# Recognizing a loop on a LytTR-type domain with an antibody Fv

A loop that sets tyrosine, asparagine and histidine side by side poses a mixed chemical problem. A partner has to cover the rings while replacing the hydrogen bonds that polar side chains and backbone would otherwise make with water. The target here, an HTH LytTR-type domain-containing protein from Clostridia, presented such a loop, flanked by strand and helix surfaces bearing both hydrophobic and basic residues.

Target sequence: MKLIVNQDLQIPETEITIRCACMDSRLERLINQIRQYAFSLTGYQEDKEYQLPLDQIFFMDTVDGKTFLYLEKEVYTCRDTLTSLEERLSRTSFTRISKSCLVNTSFLKSVRPLYNHRLEAILQNGEKLIITRNYIEPLKEKLKGANL

Starting antibody Fv: VH: EVQLQESGPSLVKPSQTLSLTCSVTGDSVSSSDWSWIRKFPGNKLEYMGYIEDDGDTYYHPSLKSRISITRDTSKNQYYLQLNSVTTEDTATYYCARSDLEYWGQGTSVTVSS VL: DIVLTQSPATLSVTPGDSVSLSCRASQSVSIWFHWYQQKSHESPRLLIKYVNWRNSGIPSRFSGSGSGTDFTLSINSVETEDFGMYFCQQDRSDPQTFGGGTKLEIK

In silico complex, binder last:
Amino acid sequence: MKLIVNQDLQIPETEITIRCACMDSRLERLINQIRQYAFSLTGYQEDKEYQLPLDQIFFMDTVDGKTFLYLEKEVYTCRDTLTSLEERLSRTSFTRISKSCLVNTSFLKSVRPLYNHRLEAILQNGEKLIITRNYIEPLKEKLKGANL
Amino acid sequence: EVQLQESGPSLVKPSQTLSLTCSVTGDSVSSSDWSWIRKFPGNKLEYMGYIEDDGDTYYHPSLKSRISITRDTSKNQYYLQLNSVTTEDTATYYCARSDLEYWGQGTSVTVSS
Amino acid sequence: DIVLTQSPATLSVTPGDSVSLSCRASQSVSIWFHWYQQKSHESPRLLIKYVNWRNSGIPSRFSGSGSGTDFTLSINSVETEDFGMYFCQQDRSDPQTFGGGTKLEIK
Repeated sequence: MKLIVNQDLQIPETEITIRCACMDSRLERLINQIRQYAFSLTGYQEDKEYQLPLDQIFFMDTVDGKTFLYLEKEVYTCRDTLTSLEERLSRTSFTRISKSCLVNTSFLKSVRPLYNHRLEAILQNGEKLIITRNYIEPLKEKLKGANL
Repeated sequence: EVQLQESGPSLVKPSQTLSLTCSVTGDSVSSSDWSWIRKFPGNKLEYMGYIEDDGDTYYHPSLKSRISITRDTSKNQYYLQLNSVTTEDTATYYCARSDLEYWGQGTSVTVSS
Repeated sequence: DIVLTQSPATLSVTPGDSVSLSCRASQSVSIWFHWYQQKSHESPRLLIKYVNWRNSGIPSRFSGSGSGTDFTLSINSVETEDFGMYFCQQDRSDPQTFGGGTKLEIK
């Protein structure tokens, strides 16, 4: 295994690139460790700290200044603000759908209209979220895929 | 089944305040948005405003200086207050859930001296 | 304000006729456009929501079509209970507005 580290002061964020001829179990464990550390969020439940894989989080919201992370059946608190999370996750499948909510578009099942120029998102786990007026166009752009 | 019913005076004098009550059954006032609509003589409908599930309000710009929509979640009711009425406020007043699927029966209000 | 213009103002028909009612918006309302029926001394009844979604309990002879600024309510084989006023409405932009109505009456 060859490790190449290139420092470039012009890079806006750190990149990790893995080039391999085949995916073996040793490389899979390395990728999982990177994912556990680099692509997870810290959540809290009953005074215990958890590393939550980003690809398991359905949506995030803010209630009374506290940020919550929603997995399929479990909820965790998070010390990051929703604004900080939106910025940090801007290159992922997450997007803002209201002042108080980020959704993981990977779990979006369907969208239907609601009165007064809004939409309702239904997630794969049956959760229903409201897309408010100002976030309809940004969501449409996010769902165009590679042509964002 | 969601049901709404308006109540209040049928006659109000000019310059006074019109106060109407909408009683809601089959749904919670705190879990939905609720609207007031009026129909003038001549079949012209006007959307007056609404109160959201969190208590925030929206009012038609022409009414904003004299309209108030409030609620009492313990009574499952919401209210219209329209100040400084004139004969031009003579109409049938409807309460409705804001998706406009469920309407009250309407209450006729005449503004006359 | 978005002005909704309904035509005709009055439509006189015989039961069994098929009719179309027009509503035109002064600017696009996208899909936030709805149709209501109001009979004498009754409250409005939601017929069609979001251009072409028939509301629960509405007979299949009612249908909606159109997009953007030009919308049509169609009644296939009018029945005697269908006579009354028909209103269009938009909730795309504040203030929400209604059309002036079309009266459907017996010939």

All structures were computed, and each reported effect rests on a model's assessment of the interface rather than on measurement. Binder residues carry the prefix H: or L: for the heavy or light chain, and target residues have none. Numbering is sequential along each chain and follows no antibody scheme. Each candidate was made from the parent, the best design at that point.

In the starting model, H:Asp33, H:Ser98 and H:Asp99 gathered around the target's Tyr115, and H:Tyr50 hydrogen-bonded to Asn116. The light chain followed the stretch from Pro113 to His117 and also reached Leu119 and the helical residues Arg133 and Ile136.

## CDR-L3 and CDR-H3 along the target loop

The first candidate combined L:Asp91Ser and L:Asp94Gln in CDR-L3, and was predicted to bind far more weakly than the parent. L:Asp91 had rested against Tyr115 and Asn116 and hydrogen-bonded to the backbone of Asn116, while its own backbone paired with that of His117. L:Asp94 had formed a salt bridge with Arg133. The mutant could not be placed reliably on the target. Losing the carboxylates plausibly removed polar anchors, although their separate costs were unknown.

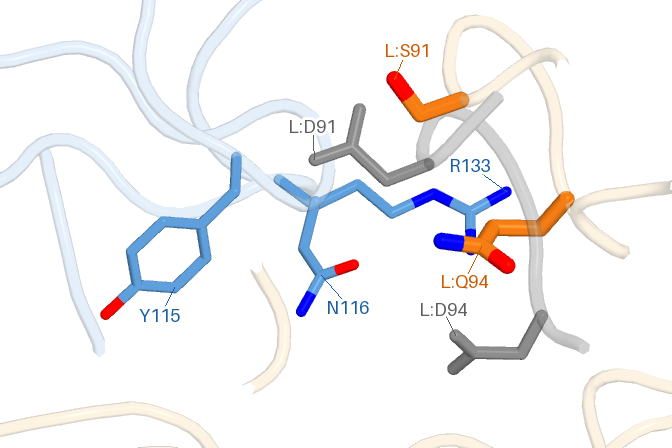
L:Asp91Ser and L:Asp94Gln near Tyr115, Asn116 and Arg133, with old side chains in gray, new ones in orange and target residues in blue. Each close-up shows one of several predicted models, with close polar atoms joined by dashes; the text goes by what most predictions agree on, which may be fewer bonds.

H:Ser98Gly in CDR-H3, together with L:Ile31Val in CDR-L1, was predicted to be strongly deleterious. The serine had lain against Tyr115 and the isoleucine against Pro113. Both mutations trimmed a contacting side chain, but no dependable complex emerged to show which mattered. The starting design remained the parent.

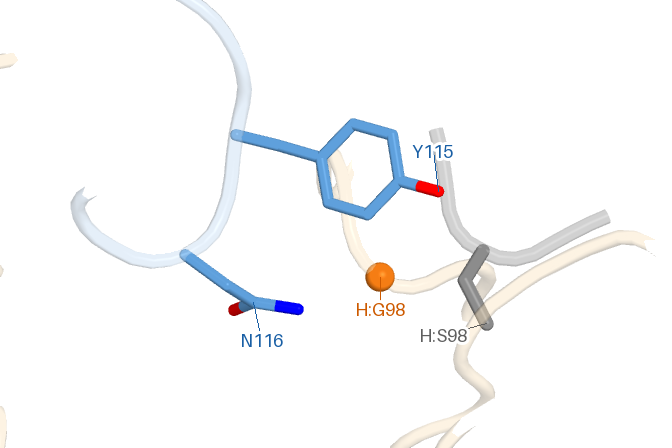
H:Ser98Gly beside the target's Tyr115 and Asn116.

## CDR-H1, CDR-L1 and the basic flanks

With H:Asp33Phe in CDR-H1 and L:Ser30Asp in CDR-L1, the Fv was predicted to bind more tightly. H:Asp33 had both touched Tyr115 and hydrogen-bonded to it, whereas the phenylalanine spread its contact over Tyr115 and Arg118. An aromatic ring suits such a position because it can lie against another ring or along an arginine side chain. L:Ser30 had lacked a consistent partner, and its replacement formed a salt bridge with the helical Lys140. Either change could have supplied the gain, and both were carried forward in the new parent.

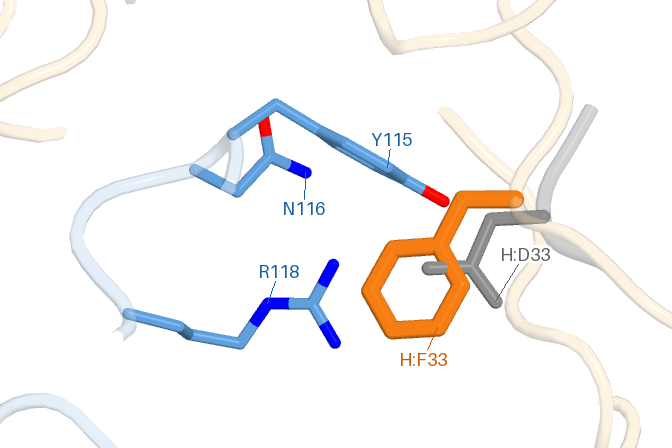
H:Asp33Phe with Tyr115, Asn116 and Arg118 of the target.

## The light chain around His117

The single CDR-L3 mutation L:Arg92Asn was predicted to weaken binding greatly. The arginine had lain along His117 and hydrogen-bonded to it through both side chain and backbone. Asparagine kept none of this, and its backbone bonded to Arg133 instead.

The neighbours shifted as well. L:Trp32 lost its hydrogen bond to the Leu114 backbone, while L:Tyr50 gained one. L:Asp91 lost its packing against Asn116, and its backbone now bonded to the side chain of His117 in place of the main chain. Asparagine was probably too small to cover the histidine and hold the loop in register, and the parent kept its arginine.

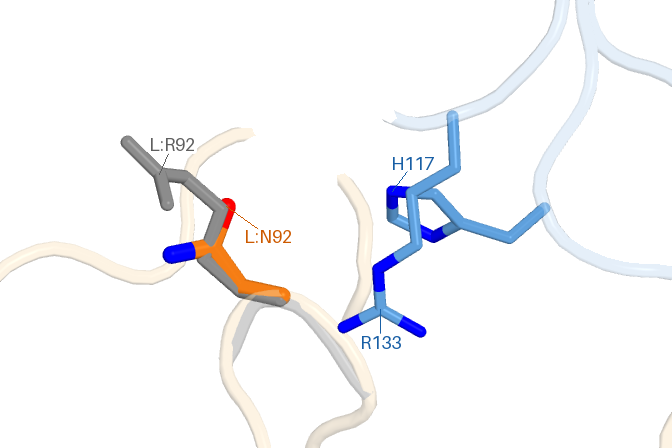
L:Arg92Asn with His117 and Arg133, the old binder being laid onto the new pose.

A candidate bearing only L:Trp32Arg, in CDR-L1, was predicted to bind much more weakly. The indole had bridged loop, strand and helix by contacting His117, Leu119 and Ile136, and had donated a hydrogen bond to the Leu114 backbone. The mutant yielded no trustworthy binding geometry. Arginine can also donate hydrogen bonds, but it presumably could not replace a broad, rigid nonpolar face, and it brought positive charge to an already basic site.

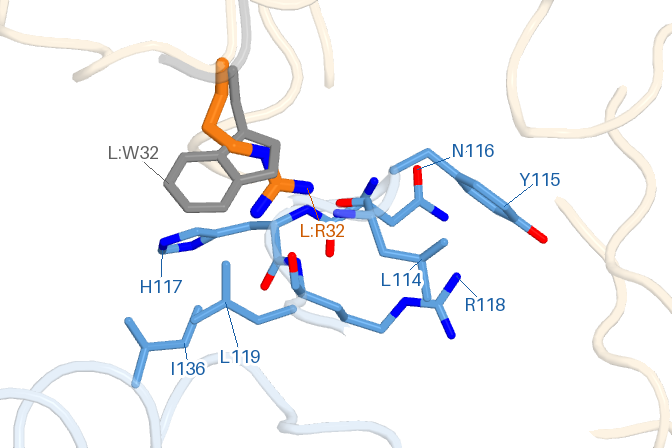
L:Trp32Arg, laid onto the parent's pose, among target residues including Leu114, His117, Leu119 and Ile136.

## Both chains around Tyr115 and Asn116

Pairing H:Phe33Ile with L:Asp91Ala was predicted to be highly deleterious. The first mutation put a branched aliphatic group where a ring had met Tyr115 and Arg118. The second deleted the carboxylate that bonded to the Asn116 backbone. Either loss was a reasonable cause, but the modelled complex was too uncertain to distinguish them.

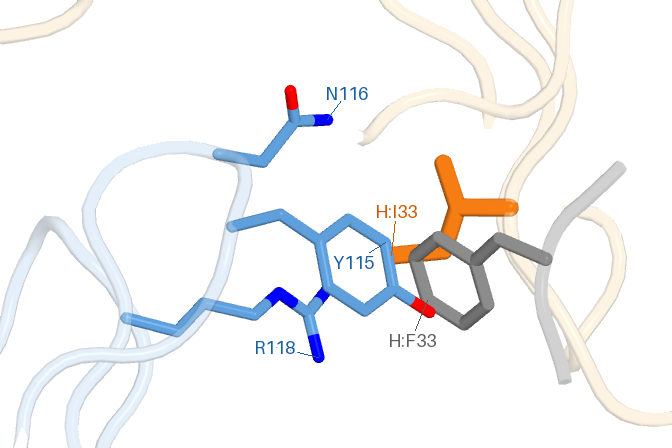
H:Phe33Ile next to Tyr115, Asn116 and Arg118.

H:Ser98Asn and L:Asp91Ile gave a candidate predicted to bind far more weakly. Asparagine added bulk where serine had met Tyr115, and isoleucine offered no acceptor for the backbone of Asn116. No convincing pose was found. Serine, alanine and isoleucine had now each replaced L:Asp91 in poorly rated candidates, which suggested a need for aspartate, although a second mutation was always present.

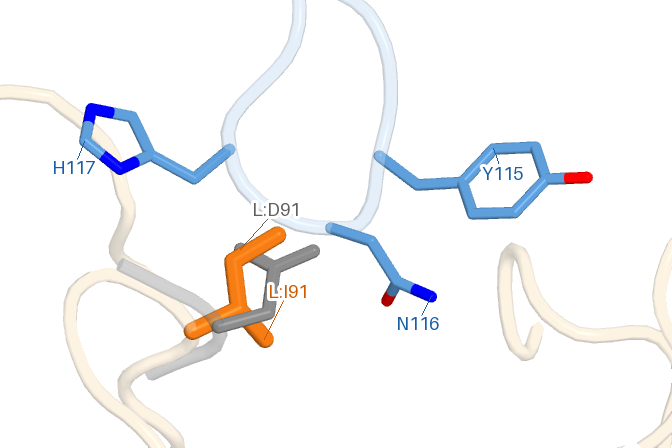
L:Asp91Ile near Tyr115, Asn116 and His117, with the variant superimposed on the parent's pose.

On its own, H:Ser98Gly was predicted to be beneficial, and it entered the parent. Where serine had pressed against Tyr115, glycine only grazed Tyr115 and Asn116, but H:Phe33 gained contact with Asn116. Removing the side chain may have let the target loop settle against the phenylalanine. The same mutation had fared badly alongside L:Ile31Val, before H:Phe33 and L:Asp30 were present, so that earlier result could have reflected the valine or the different background.

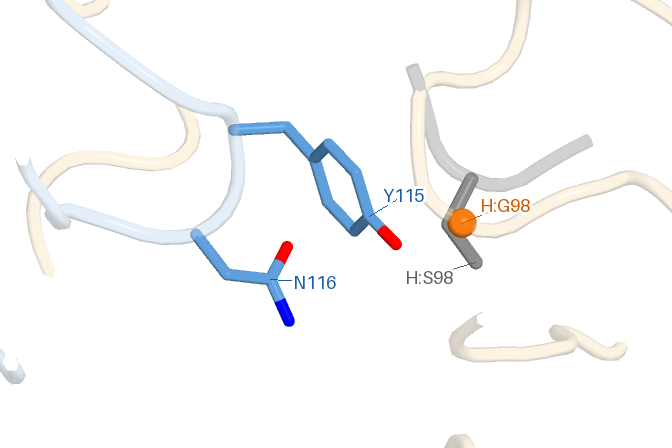
H:Ser98Gly shown with Tyr115 and Asn116.

The combination of H:Asp53Lys in CDR-H2 and L:Gln96Asn in CDR-L3 was predicted to be strongly deleterious. Neither aspartate nor lysine at H:53 made lasting contact with the target. L:Gln96 had hydrogen-bonded to Asn116, whereas the shorter asparagine merely brushed Asn116 and Arg133. Elsewhere, H:Glu52 gained a salt bridge with Arg118, and the backbone of H:Phe33 lost a hydrogen bond to Tyr115. The charge reversal may have disturbed the heavy chain indirectly, but the contacts did not clearly explain so large an effect. The pair was dropped.

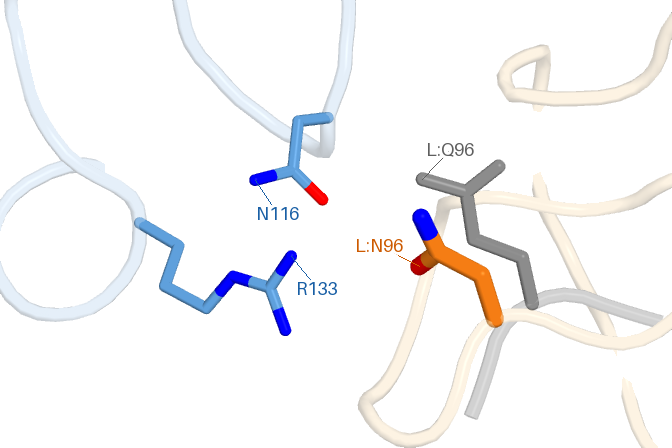
L:Gln96Asn with the target's Asn116 and Arg133.

## CDR-H3 and the light-chain loops from Pro113 to His117

An Fv carrying H:Gly98Tyr and L:Arg92Gln was predicted to bind much more weakly than the parent. Tyrosine put a large ring where glycine had left room beside Tyr115 and Asn116, and glutamine shortened the side chain that covered His117. Crowding and lost coverage were both plausible, though neither could be confirmed without a credible model of the complex.

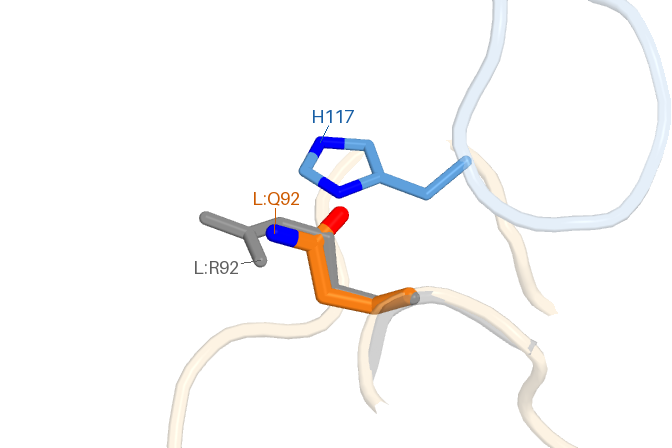
L:Arg92Gln beside His117, with the variant laid onto the parent's pose.

For H:Asp54Thr in CDR-H2 with L:Tyr50Gly in CDR-L2, the prediction was far weaker binding. H:Asp54 had made only glancing contact with Lys99. L:Tyr50 had covered Pro113 and Leu114 and hydrogen-bonded to the Tyr115 backbone, serving both the nonpolar and the polar needs of that segment. Its removal seemed the likelier cause, but the mutations were not separated and the mutant's position on the target was unresolved.

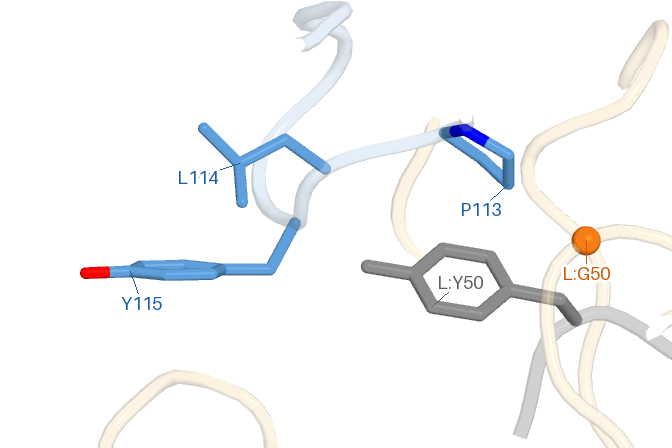
L:Tyr50Gly opposite Pro113, Leu114 and Tyr115.

The adjacent CDR-H3 mutations H:Gly98Asp and H:Asp99Asn were together predicted to be severely deleterious. In the parent, H:Asp99 had supported Tyr115 while the glycine scarcely reached it. The pair in effect moved a negative charge back by one residue, perhaps into a space too tight or too poorly hydrated for a carboxylate. No reliable structure was available to test that reading.

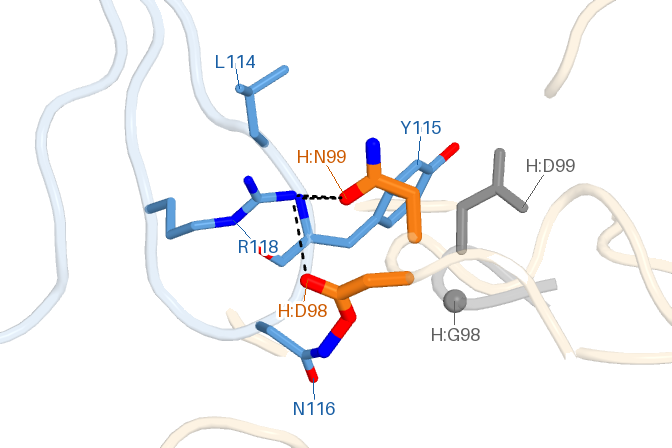
H:Gly98Asp and H:Asp99Asn near Leu114, Tyr115, Asn116 and Arg118.

L:Arg92Tyr and L:Gln96Asn produced a candidate predicted to bind more tightly, and both passed into the parent. Tyrosine gave up the arginine's side-chain hydrogen bond to His117, yet preserved the packing and the bond from its own backbone. Set against the asparagine result at L:92, this suggested that covering the histidine mattered more than positive charge. L:Asn96 lost the glutamine's hydrogen bond and stayed only marginally in touch with Asn116. That bond was evidently dispensable here, although the shortening was not shown to help in itself.

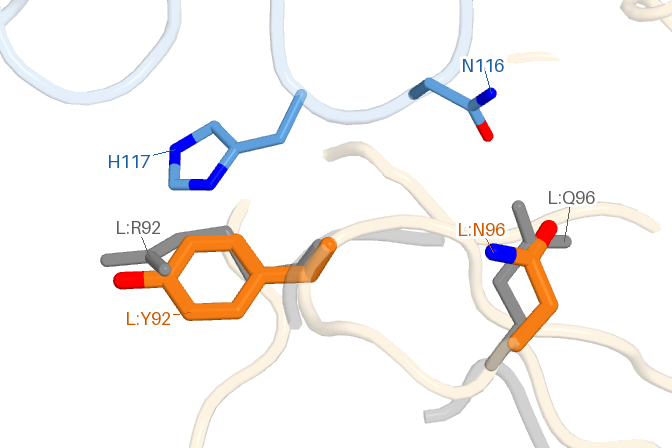
L:Arg92Tyr and L:Gln96Asn with Asn116 and His117.

When H:Gly98Asp was combined with L:Tyr50Trp, binding was predicted to be far weaker. The aspartate made only faint contact with Tyr115, Asn116 and Arg118, while H:Phe33 lost its packing against Tyr115 and Asn116 and its backbone hydrogen bond to Tyr115. This fitted the idea that a side chain at H:98 held the target loop away from the phenylalanine. Tryptophan at L:50 covered Pro113, Leu114 and Tyr115 but did not reproduce the tyrosine's bond to the backbone, so both mutations may have contributed.

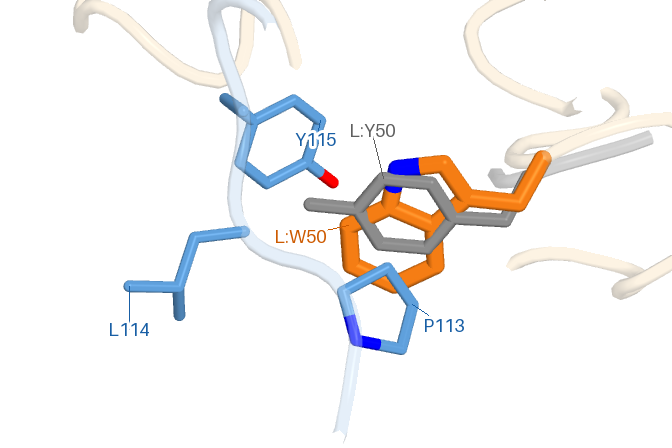
L:Tyr50Trp alongside Pro113, Leu114 and Tyr115.

L:Ile31Gln, made alone in CDR-L1, was predicted to be neutral. Glutamine lay against Pro113 as isoleucine had, probably using its methylene groups, so this contact did not seem to require a wholly hydrophobic residue. The parent retained isoleucine.

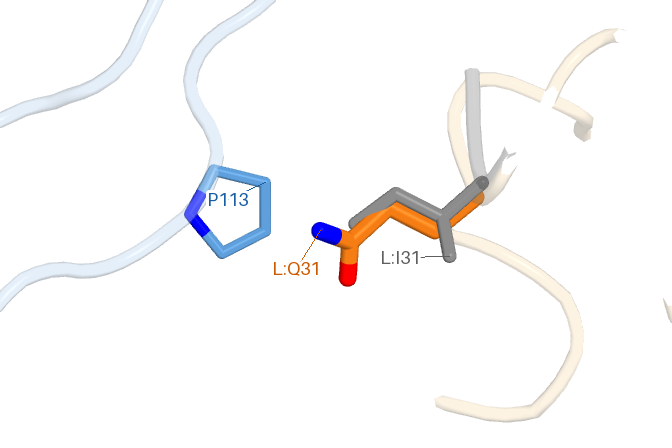
L:Ile31Gln next to the target's Pro113.

H:Gly98Trp with H:Asp99Ile was predicted to be strongly deleterious. The largest side chain replaced a glycine that had just skimmed Tyr115, and a branched hydrocarbon replaced the aspartate resting on that residue. The Fv could not be positioned with confidence. Any benefit from added hydrophobic surface was presumably outweighed by crowding or by a change in the shape of CDR-H3.

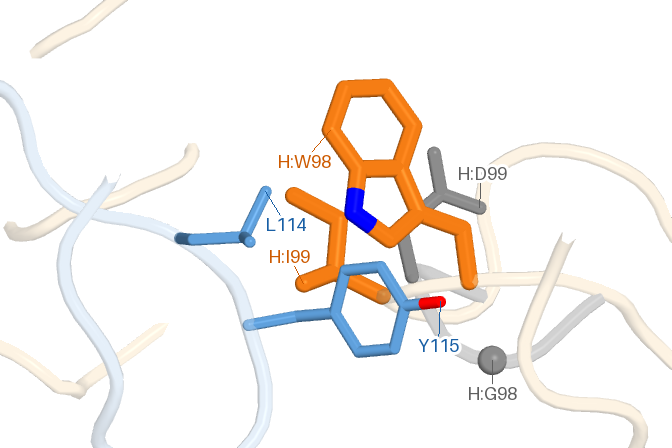
H:Gly98Trp and H:Asp99Ile near Leu114 and Tyr115, with the variant overlaid on the parent's pose.

## The interface as a whole

The best design carried H:Asp33Phe, H:Ser98Gly, L:Ser30Asp, L:Arg92Tyr and L:Gln96Asn. It was predicted to bind far more tightly than the starting Fv, and its interface was modelled with confidence.

Final sequence: VH: EVQLQESGPSLVKPSQTLSLTCSVTGDSVSSSFWSWIRKFPGNKLEYMGYIEDDGDTYYHPSLKSRISITRDTSKNQYYLQLNSVTTEDTATYYCARGDLEYWGQGTSVTVSS VL: DIVLTQSPATLSVTPGDSVSLSCRASQSVDIWFHWYQQKSHESPRLLIKYVNWRNSGIPSRFSGSGSGTDFTLSINSVETEDFGMYFCQQDYSDPNTFGGGTKLEIK

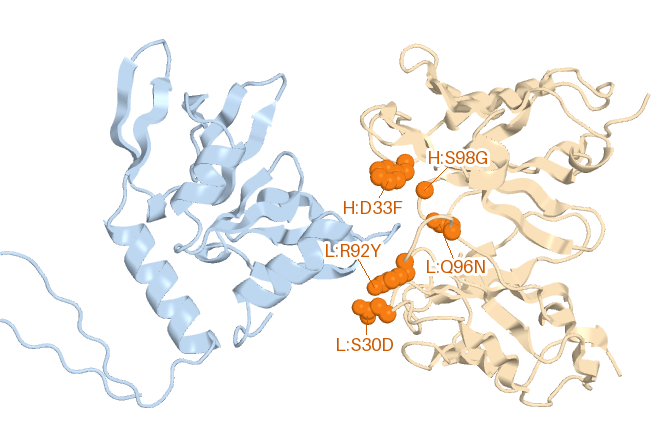
The whole final complex, with the target in pale blue, the binder in pale orange and side chains that differ from the start as orange spheres.

The predictions favored a binder that laid aromatic rings along the target loop while hydrogen-bonding to its backbone. L:Trp32 did both around Leu114, His117, Leu119 and Ile136, and L:Tyr50 did both from Pro113 to Tyr115. H:Phe33 covered Tyr115, Asn116 and Arg118, apparently helped by the room that glycine left at H:98. At L:92, the preference was for a side chain large enough to cover His117, such as tyrosine or arginine.

The favored design also used aspartates: L:Asp91 at the Asn116 backbone, L:Asp94 opposite Arg133, L:Asp30 opposite Lys140 and H:Asp99 against Tyr115. The evidence for these, as for H:Phe33 and L:Tyr50, came from paired mutations and modelled contacts. There was some latitude at L:31, which accepted glutamine, and at L:96, where asparagine was tolerated alongside L:Tyr92.

The predictions argued most directly against arginine at L:32 and asparagine at L:92. With less certainty about individual causes, they also disfavored bulk or charge at H:98, lysine at H:53, and replacements of L:Asp91 or L:Tyr50 that gave up their hydrogen bonds to the target's backbone.